Side-chain swaps in a minibinder against an AcrR family regulator

The target is an AcrR family transcriptional regulator from Actinomycetes.

Target sequence: MNATKERVAEAARAILVGEGADAVTMRRVAEMVGVTAMAIYKHYPGREALLAAVADRTFDELGEDWGTKVPDGDWETRLMCLLDDFLDFALGRPHLYTFLMTDRRDRARRFPDDFRRNGSPAFTRVVELTEEGMRLGLLHPDDPLETALALTSPVQGLVQLYLGGRVGLEEDDFRALCARTVRRNLRGLRA

Starting binder: GLSPEERLQDAKYALLMAEYRAYKRFGDNPPPEVEDLRRRSAEALARNGPSPEFARLLEELKALV

Computed backbone of the complex, before any changes:
Amino acid sequence: MNATKERVAEAARAILVGEGADAVTMRRVAEMVGVTAMAIYKHYPGREALLAAVADRTFDELGEDWGTKVPDGDWETRLMCLLDDFLDFALGRPHLYTFLMTDRRDRARRFPDDFRRNGSPAFTRVVELTEEGMRLGLLHPDDPLETALALTSPVQGLVQLYLGGRVGLEEDDFRALCARTVRRNLRGLRA
Amino acid sequence: GLSPEERLQDAKYALLMAEYRAYKRFGDNPPPEVEDLRRRSAEALARNGPSPEFARLLEELKALV
């Protein structure tokens, strides 16, 4: 029922996706939606509240798409499909990736407790896969949350280097490097 | 450079990603040309590894998915 609230969040998300979080201002969002800044403040008491709502909305949307079409198959194949979905997100919407995963935010999720109880849907799927890998005897038994972090963190680092212009590879070659990095990491995690 | 084993794993990954993208786009009903290229790519990889034939077939497949 909150049509204005939804239009404001969508306008903010559109600016963020196209230009980055710094480009999102209350004035610009108001102009785009055709409302006053006061009308926005009724729903979002400040820029940081609006950006927090954009983050929550985006995590919900990613949970509906990311990892949901991974076909049945062997364990490592399913891990590589999750990697591909992550890279599609990060490389396809780099401003959104930077905002969600890199920018300092007071309400950002914090490891370990937020990841344990309220992890992103995407990270949760990796945790579930690591738990399965341990049950199947494919991974050394360990804390599944820390193991999922160990599997995902090097790829996060590579993506940040890539988006920062520090990796001189075409996209397909970069994706191959990420896959090789996961395979190298798995050597240290296998039973 | 990459070892022969690493080159093979890269090729398997590249084919897997093309297959996954085809599945995401077309589900269980890929166009006949997509399925033909997928099958021929997989056969070429199995027969001779990351050969020029495999690379050519994979590039054609990637262009369709």

All structures and binding effects here are computed estimates, and none has been tested in an experiment.

The first mutant swaps Q to F at position 9, in the binder's first helix, and the modelled interaction gets stronger. Q9 only grazes the target's R183, whereas F9 lies against A179, R180 and R183. The ring probably suits the nonpolar stems of those arginines. Binder D10 loses its salt bridge to target R183, but F9 is carried forward.

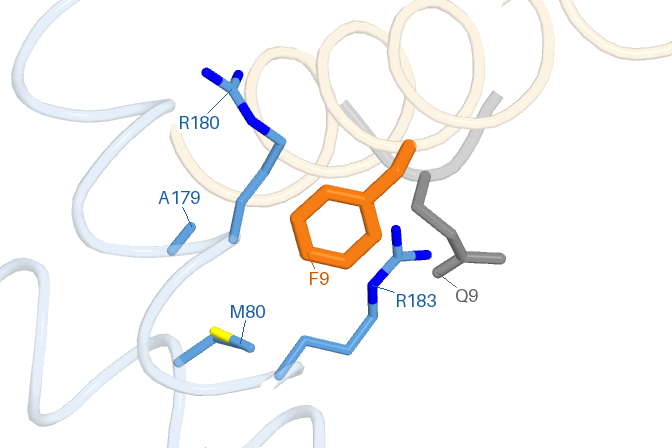
Q to F at position 9 near target A179, R180 and R183, with the old side chain gray, the new one orange and target residues blue. Throughout, dashed lines are the polar contacts of just the one model drawn; the text counts only contacts that most of the models share.

Swapping E to R at position 5 and M to I at position 17 gives a much poorer predicted binder. Reversing the charge removes E5's salt bridge to target R183. M17 reaches target M80, C81 and D84, while the shorter, branched I17 touches only D84. Either loss could be responsible.

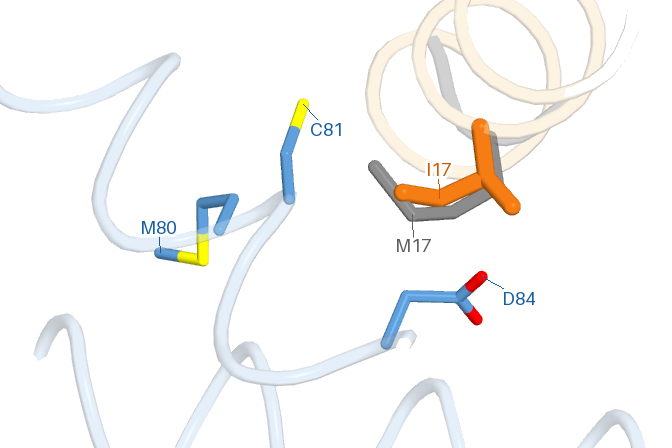
M to I at position 17, with target M80, C81 and D84.

With Y to L at position 20, the modelled interaction gets far weaker. Y20 covers the target's loop residues V70 and P71, touches C81 and hydrogen-bonds to D85. Leucine contacts just C81 and D84, and has no polar group to offer. This spot seems to want both loop contact and hydrogen bonding.

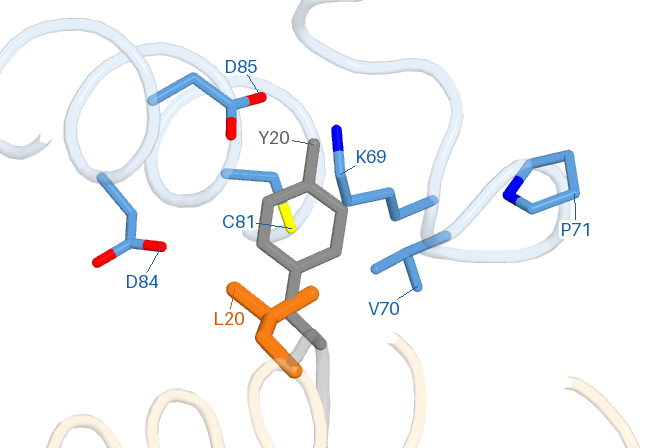
Y to L at position 20, with target V70, P71, C81, D84 and D85.

Changing Y to W at both positions 13 and 23 is computed to be strongly unfavorable. W13 touches the same target residues as Y13 (M80, R175, A176 and A179), and W23 keeps target P71 while adding K69. The contacts don't explain this result.

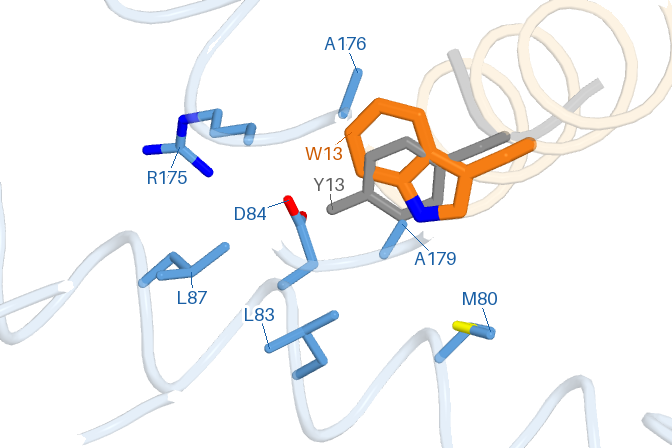
Y to W at position 13, with target M80, R175, A176 and A179.

L to H at position 16 plus R to S at position 21 makes a far poorer predicted binder. L16 rests on target T77, which the more polar histidine only brushes. Serine gives up R21's salt bridges to target D84 and D88. Binder Y13 and M17 also lose target M80, so the cost may extend beyond the swapped positions.

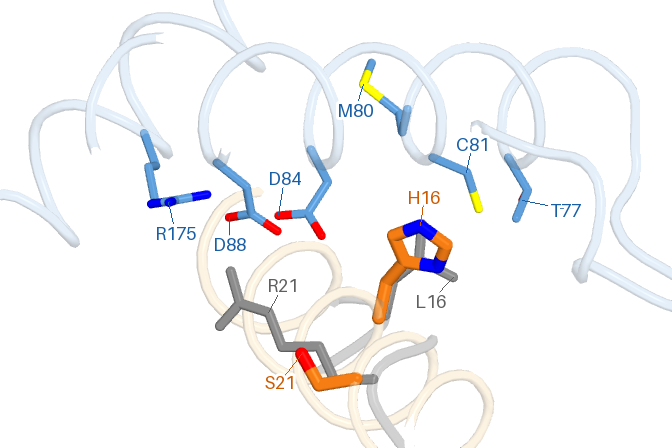
L to H at position 16 and R to S at position 21, with target T77, M80, D84 and D88.

When M to Y at position 17 is paired with Y to H at position 20, the modelled interaction gets stronger. Y17 trades methionine's contacts with target M80 and C81 for hydrogen bonds to D88 and R175. H20 gives up tyrosine's bond to target D85, but bonds to D84 and the K69 backbone while staying against P71 and C81. Binder Y13 also gains a hydrogen bond to target D84, though R21 loses its salt bridges. Polar rings plausibly suit this partly nonpolar, partly charged surface. The swaps can't be credited separately, and both are kept.

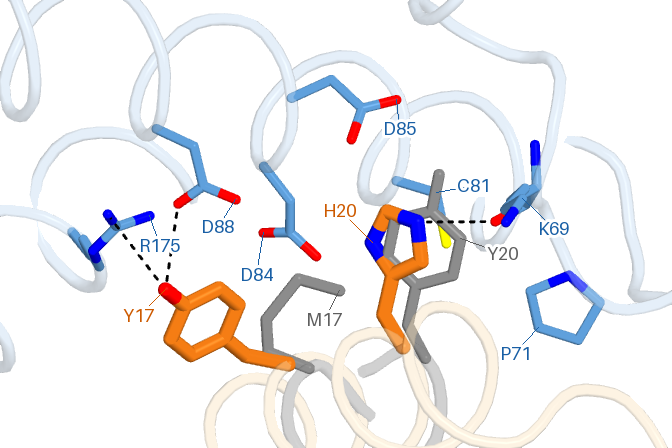
Y to H at position 20 and M to Y at position 17, with target K69, P71, D84, D88 and R175.

F to V at position 9 together with H to I at position 20 is computed to be highly unfavorable. The model can't place this mutant on the target with any confidence, so there are no new contacts to interpret. The swaps remove both F9's ring and H20's hydrogen-bonding groups.

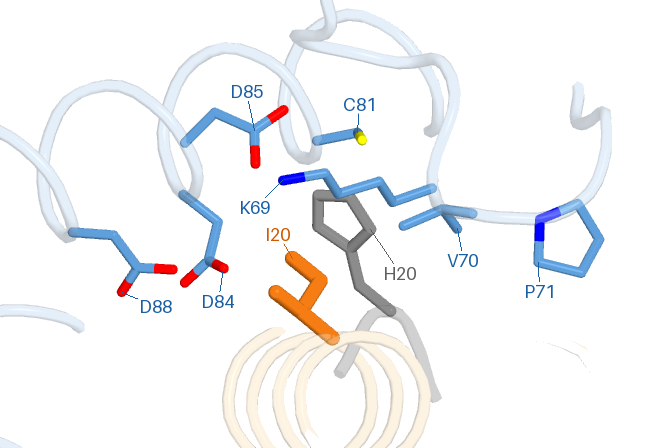
H to I at position 20, with target K69, P71, C81 and D84.

On its own, F to I at position 9 weakens the modelled interaction sharply. F9 in the best design so far spans target M80, A179, R180 and R183, but I9 reaches only R183, and binder E5 loses its salt bridge there. Hydrophobicity alone appears insufficient without the ring's breadth.

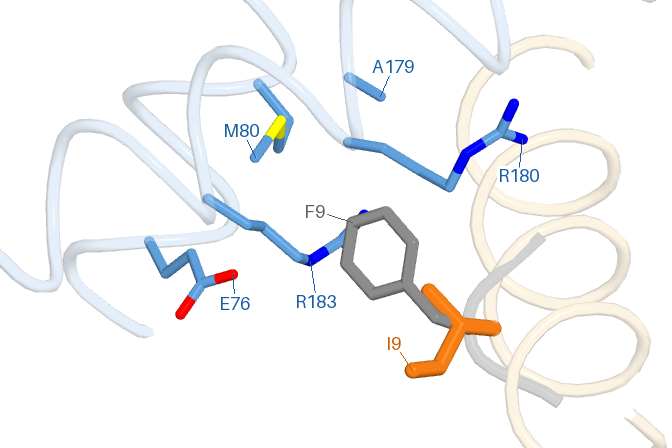
F to I at position 9, with target M80, A179, R180 and R183.

Swapping A to L at position 14 and P to L at position 30 yields a better predicted binder. A14 makes no lasting contact, whereas the longer leucine reaches target D172. Position 30, in a binder loop, has no stable target contact either way. Binder H20 loses its bond to the target's K69 backbone but picks up V70, and binder K24 gains a bond to the target's D65 backbone. L14's reach is a plausible explanation, although an indirect effect of L30 can't be excluded. Both leucines carry forward.

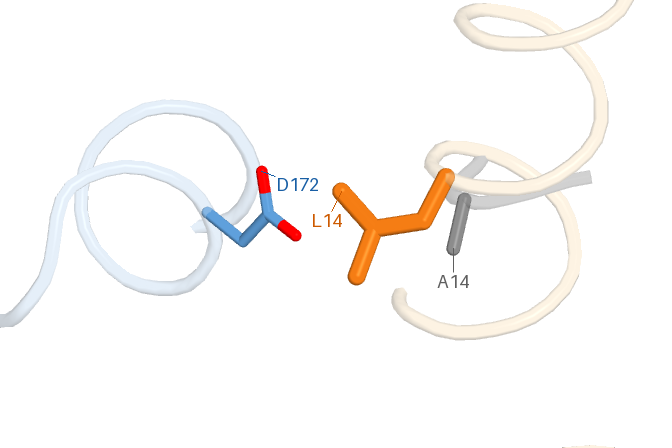
A to L at position 14, with target D172.

The modelled interaction gets much weaker with F to Q at position 9 and H to R at position 20. Q9 retains target R183 but loses A179 and R180. R20 forms salt bridges to target D84 and D85, yet no longer lies against V70 and P71. The new charge pairs apparently can't make up for losing both rings.

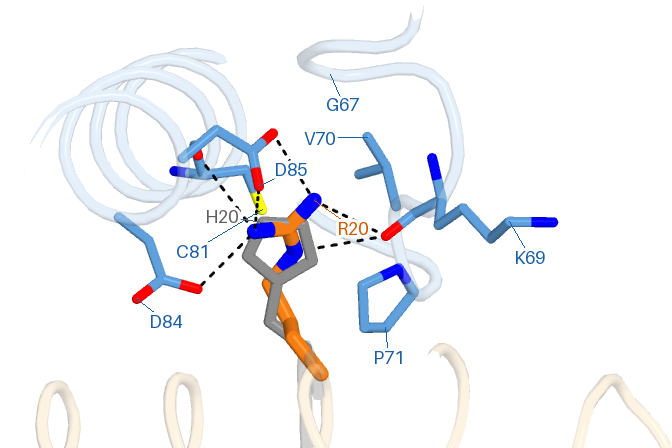
H to R at position 20, with target V70, P71, C81, D84 and D85.

Y to F at position 13 with L to M at position 14 is a poorer predicted binder. F13 keeps most of tyrosine's packing but lacks the hydroxyl that bonds to target D84. M14 touches target D172 just as leucine does. The missing hydroxyl is the more visible suspect, though this pair doesn't isolate it.

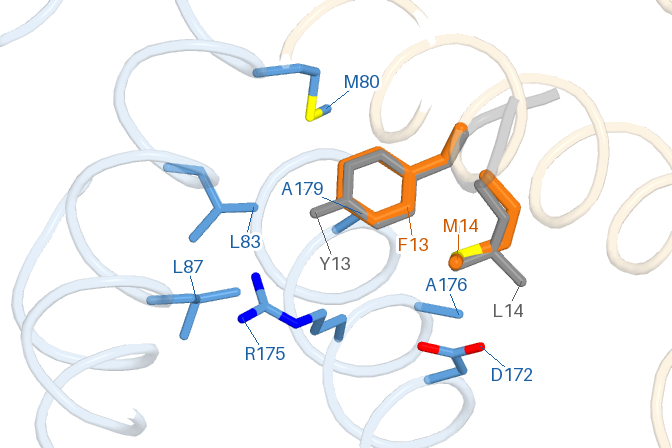
Y to F at position 13 and L to M at position 14, with target M80, L83, D172 and R175.

H to R at position 20 alone is computed to be unfavorable. Arginine again pairs with target D84 and D85 at the expense of V70 and P71, and binder K24 loses its links to target D65 and T68. A compact ring seems to fit better than a long cation, even beside acids. The drop is smaller than with Q9 also present, which supports the value of F9.

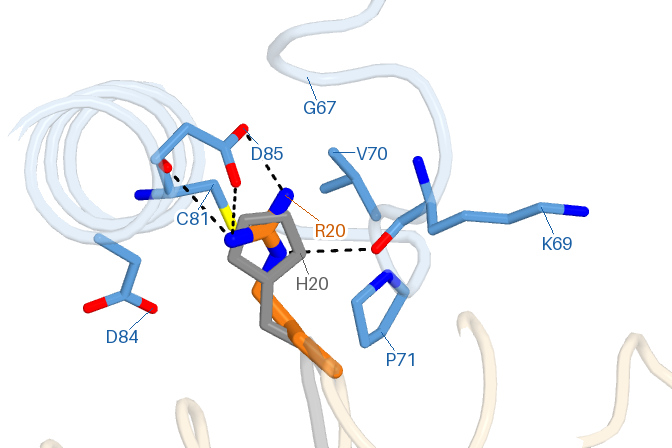
H to R at position 20, with target K69, V70, P71, D84 and D85.

Combining E to Q at position 6 with D to L at position 10 leaves the modelled interaction far weaker. E6 and D10 form salt bridges to target R184 and R180, respectively. Q6 has no lasting contact, and L10 only skims target D172, D173 and A176. Removing both negative charges probably leaves this arginine cluster poorly matched.

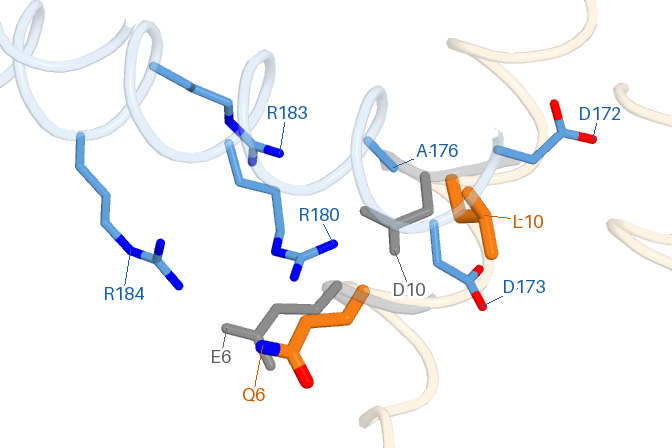
D to L at position 10 and E to Q at position 6, with target A176, R180 and R184.

E to D at position 6 and Y to A at position 13 produce a much poorer predicted binder, with no reliable binding position. Alanine removes a ring that touches target M80, L83, D84, R175, A176 and A179. That looks like the larger disruption, but the shortened acid may contribute.

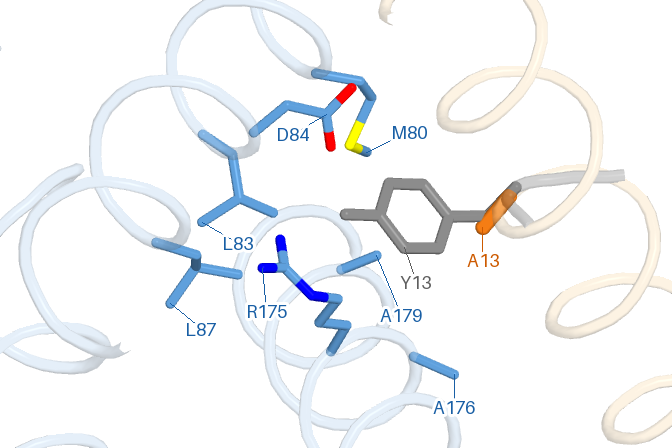
Y to A at position 13, with the mutant laid onto the earlier design's pose beside target M80, L83, D84 and R175.

Pairing E to D at position 6 with F to L at position 9 weakens the modelled interaction. D6 still touches target R180 but loses the R184 salt bridge, presumably for lack of reach. L9, like isoleucine, contacts only target R183. This milder drop suggests that losing Y13 accounts for much of the previous result.

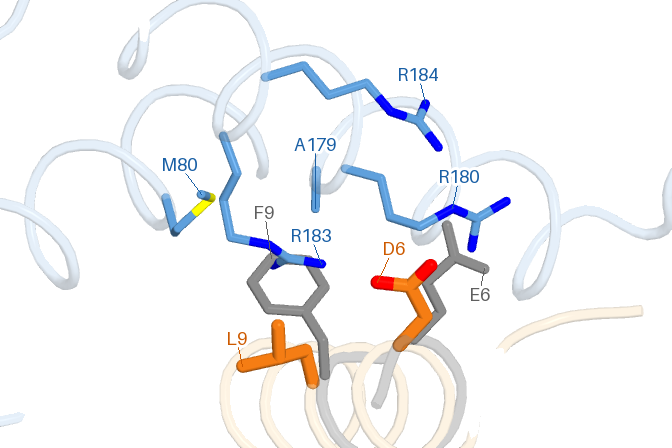
F to L at position 9 and E to D at position 6, with target A179, R180, R183 and R184.

L to F at position 14 alongside H to F at position 20 is computed to be very unfavorable. F14 keeps target D172 and adds A176. F20 still packs against the target, but loses P71 and cannot hydrogen-bond to D84. Binder Y13 loses its bond to that aspartate too. Leaving target D84 without these partners may be costly, though F14 could share the blame.

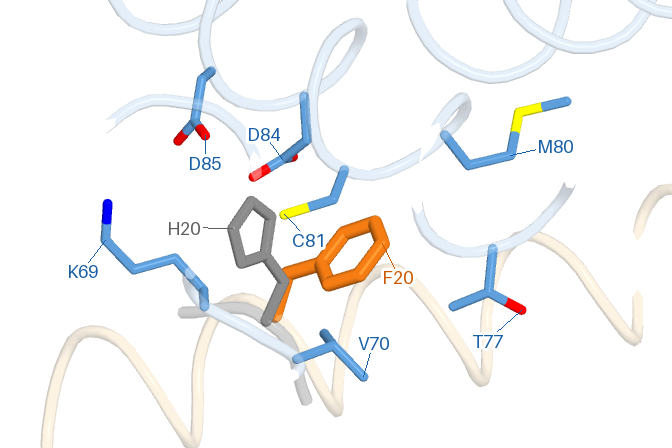
H to F at position 20, with target V70, M80, C81 and D84.

With E to W at position 6 and H to D at position 20, the mutant is a far poorer predicted binder. It is modelled in a different position, with W6 on target L62 and F89, and D20 on target M32. At the original site, W6 would forfeit the salt bridge to target R184 and D20 would face the target's acidic D84 and D85, which may explain the move.

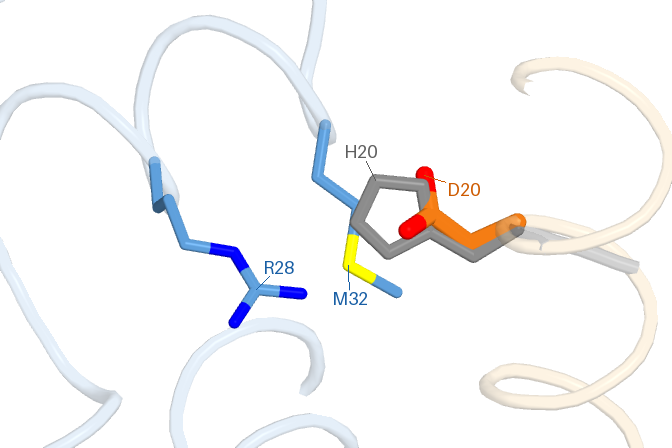
H to D at position 20, with the old binder laid onto the new pose near target R28 and M32.

Swapping F to Q at position 9 and Y to P at position 23 makes the modelled interaction much weaker. Q9 again touches only target R183. Y23 lies on target V70 and P71, whereas P23 contacts K69 instead. Proline also lacks a backbone NH and may distort the binder's helix.

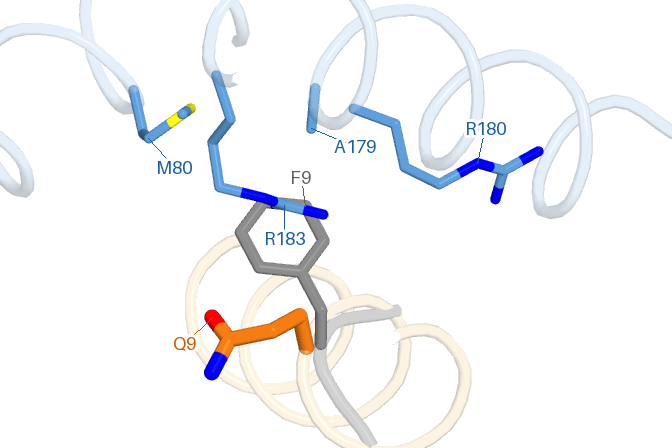
F to Q at position 9, with target A179, R180 and R183.

The best design overall carries F9, L14, Y17, H20 and L30, and is a far better predicted binder than the start, with a confidently modelled interface.

Final binder: GLSPEERLFDAKYLLLYAEHRAYKRFGDNLPPEVEDLRRRSAEALARNGPSPEFARLLEELKALV

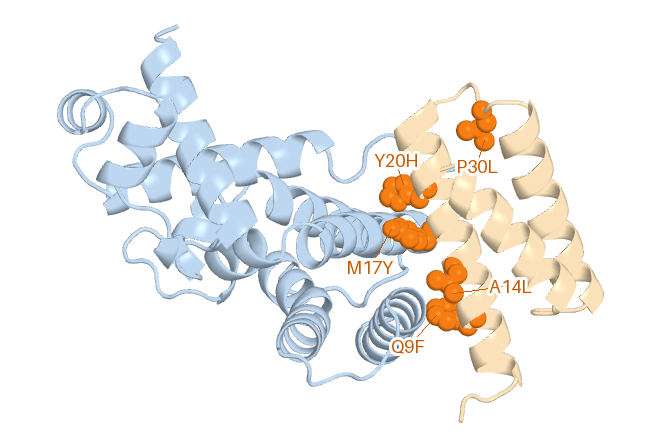
The final complex, with the target pale blue, the binder pale orange and side chains that differ from the start shown as orange spheres.

Against this target, the predictions favor one helix carrying both acids and rings. Binder E5, E6 and D10 meet the target's R183, R184 and R180, with F9 lying across A179 and the arginine stems. In the middle, the favored binder residues are Y13, which packs around target M80 and bonds to D84, and Y17, which bonds to target D88 and R175. Leucines at binder positions 14 and 16 touch target D172 and T77, respectively. Position 20 does best with a ring that can hydrogen-bond, and together with binder Y23 it covers the target's V70 and P71. Binder K24 and K62 supply positive charges for target acids.

The predictions argue against smaller side chains at binder position 9, and against leucine or arginine at 20. With less certainty, because the swaps came in pairs, they also disfavor removing or shortening the binder's acids, replacing Y13, putting other nonpolar residues or an acid at 20, and placing proline at 23.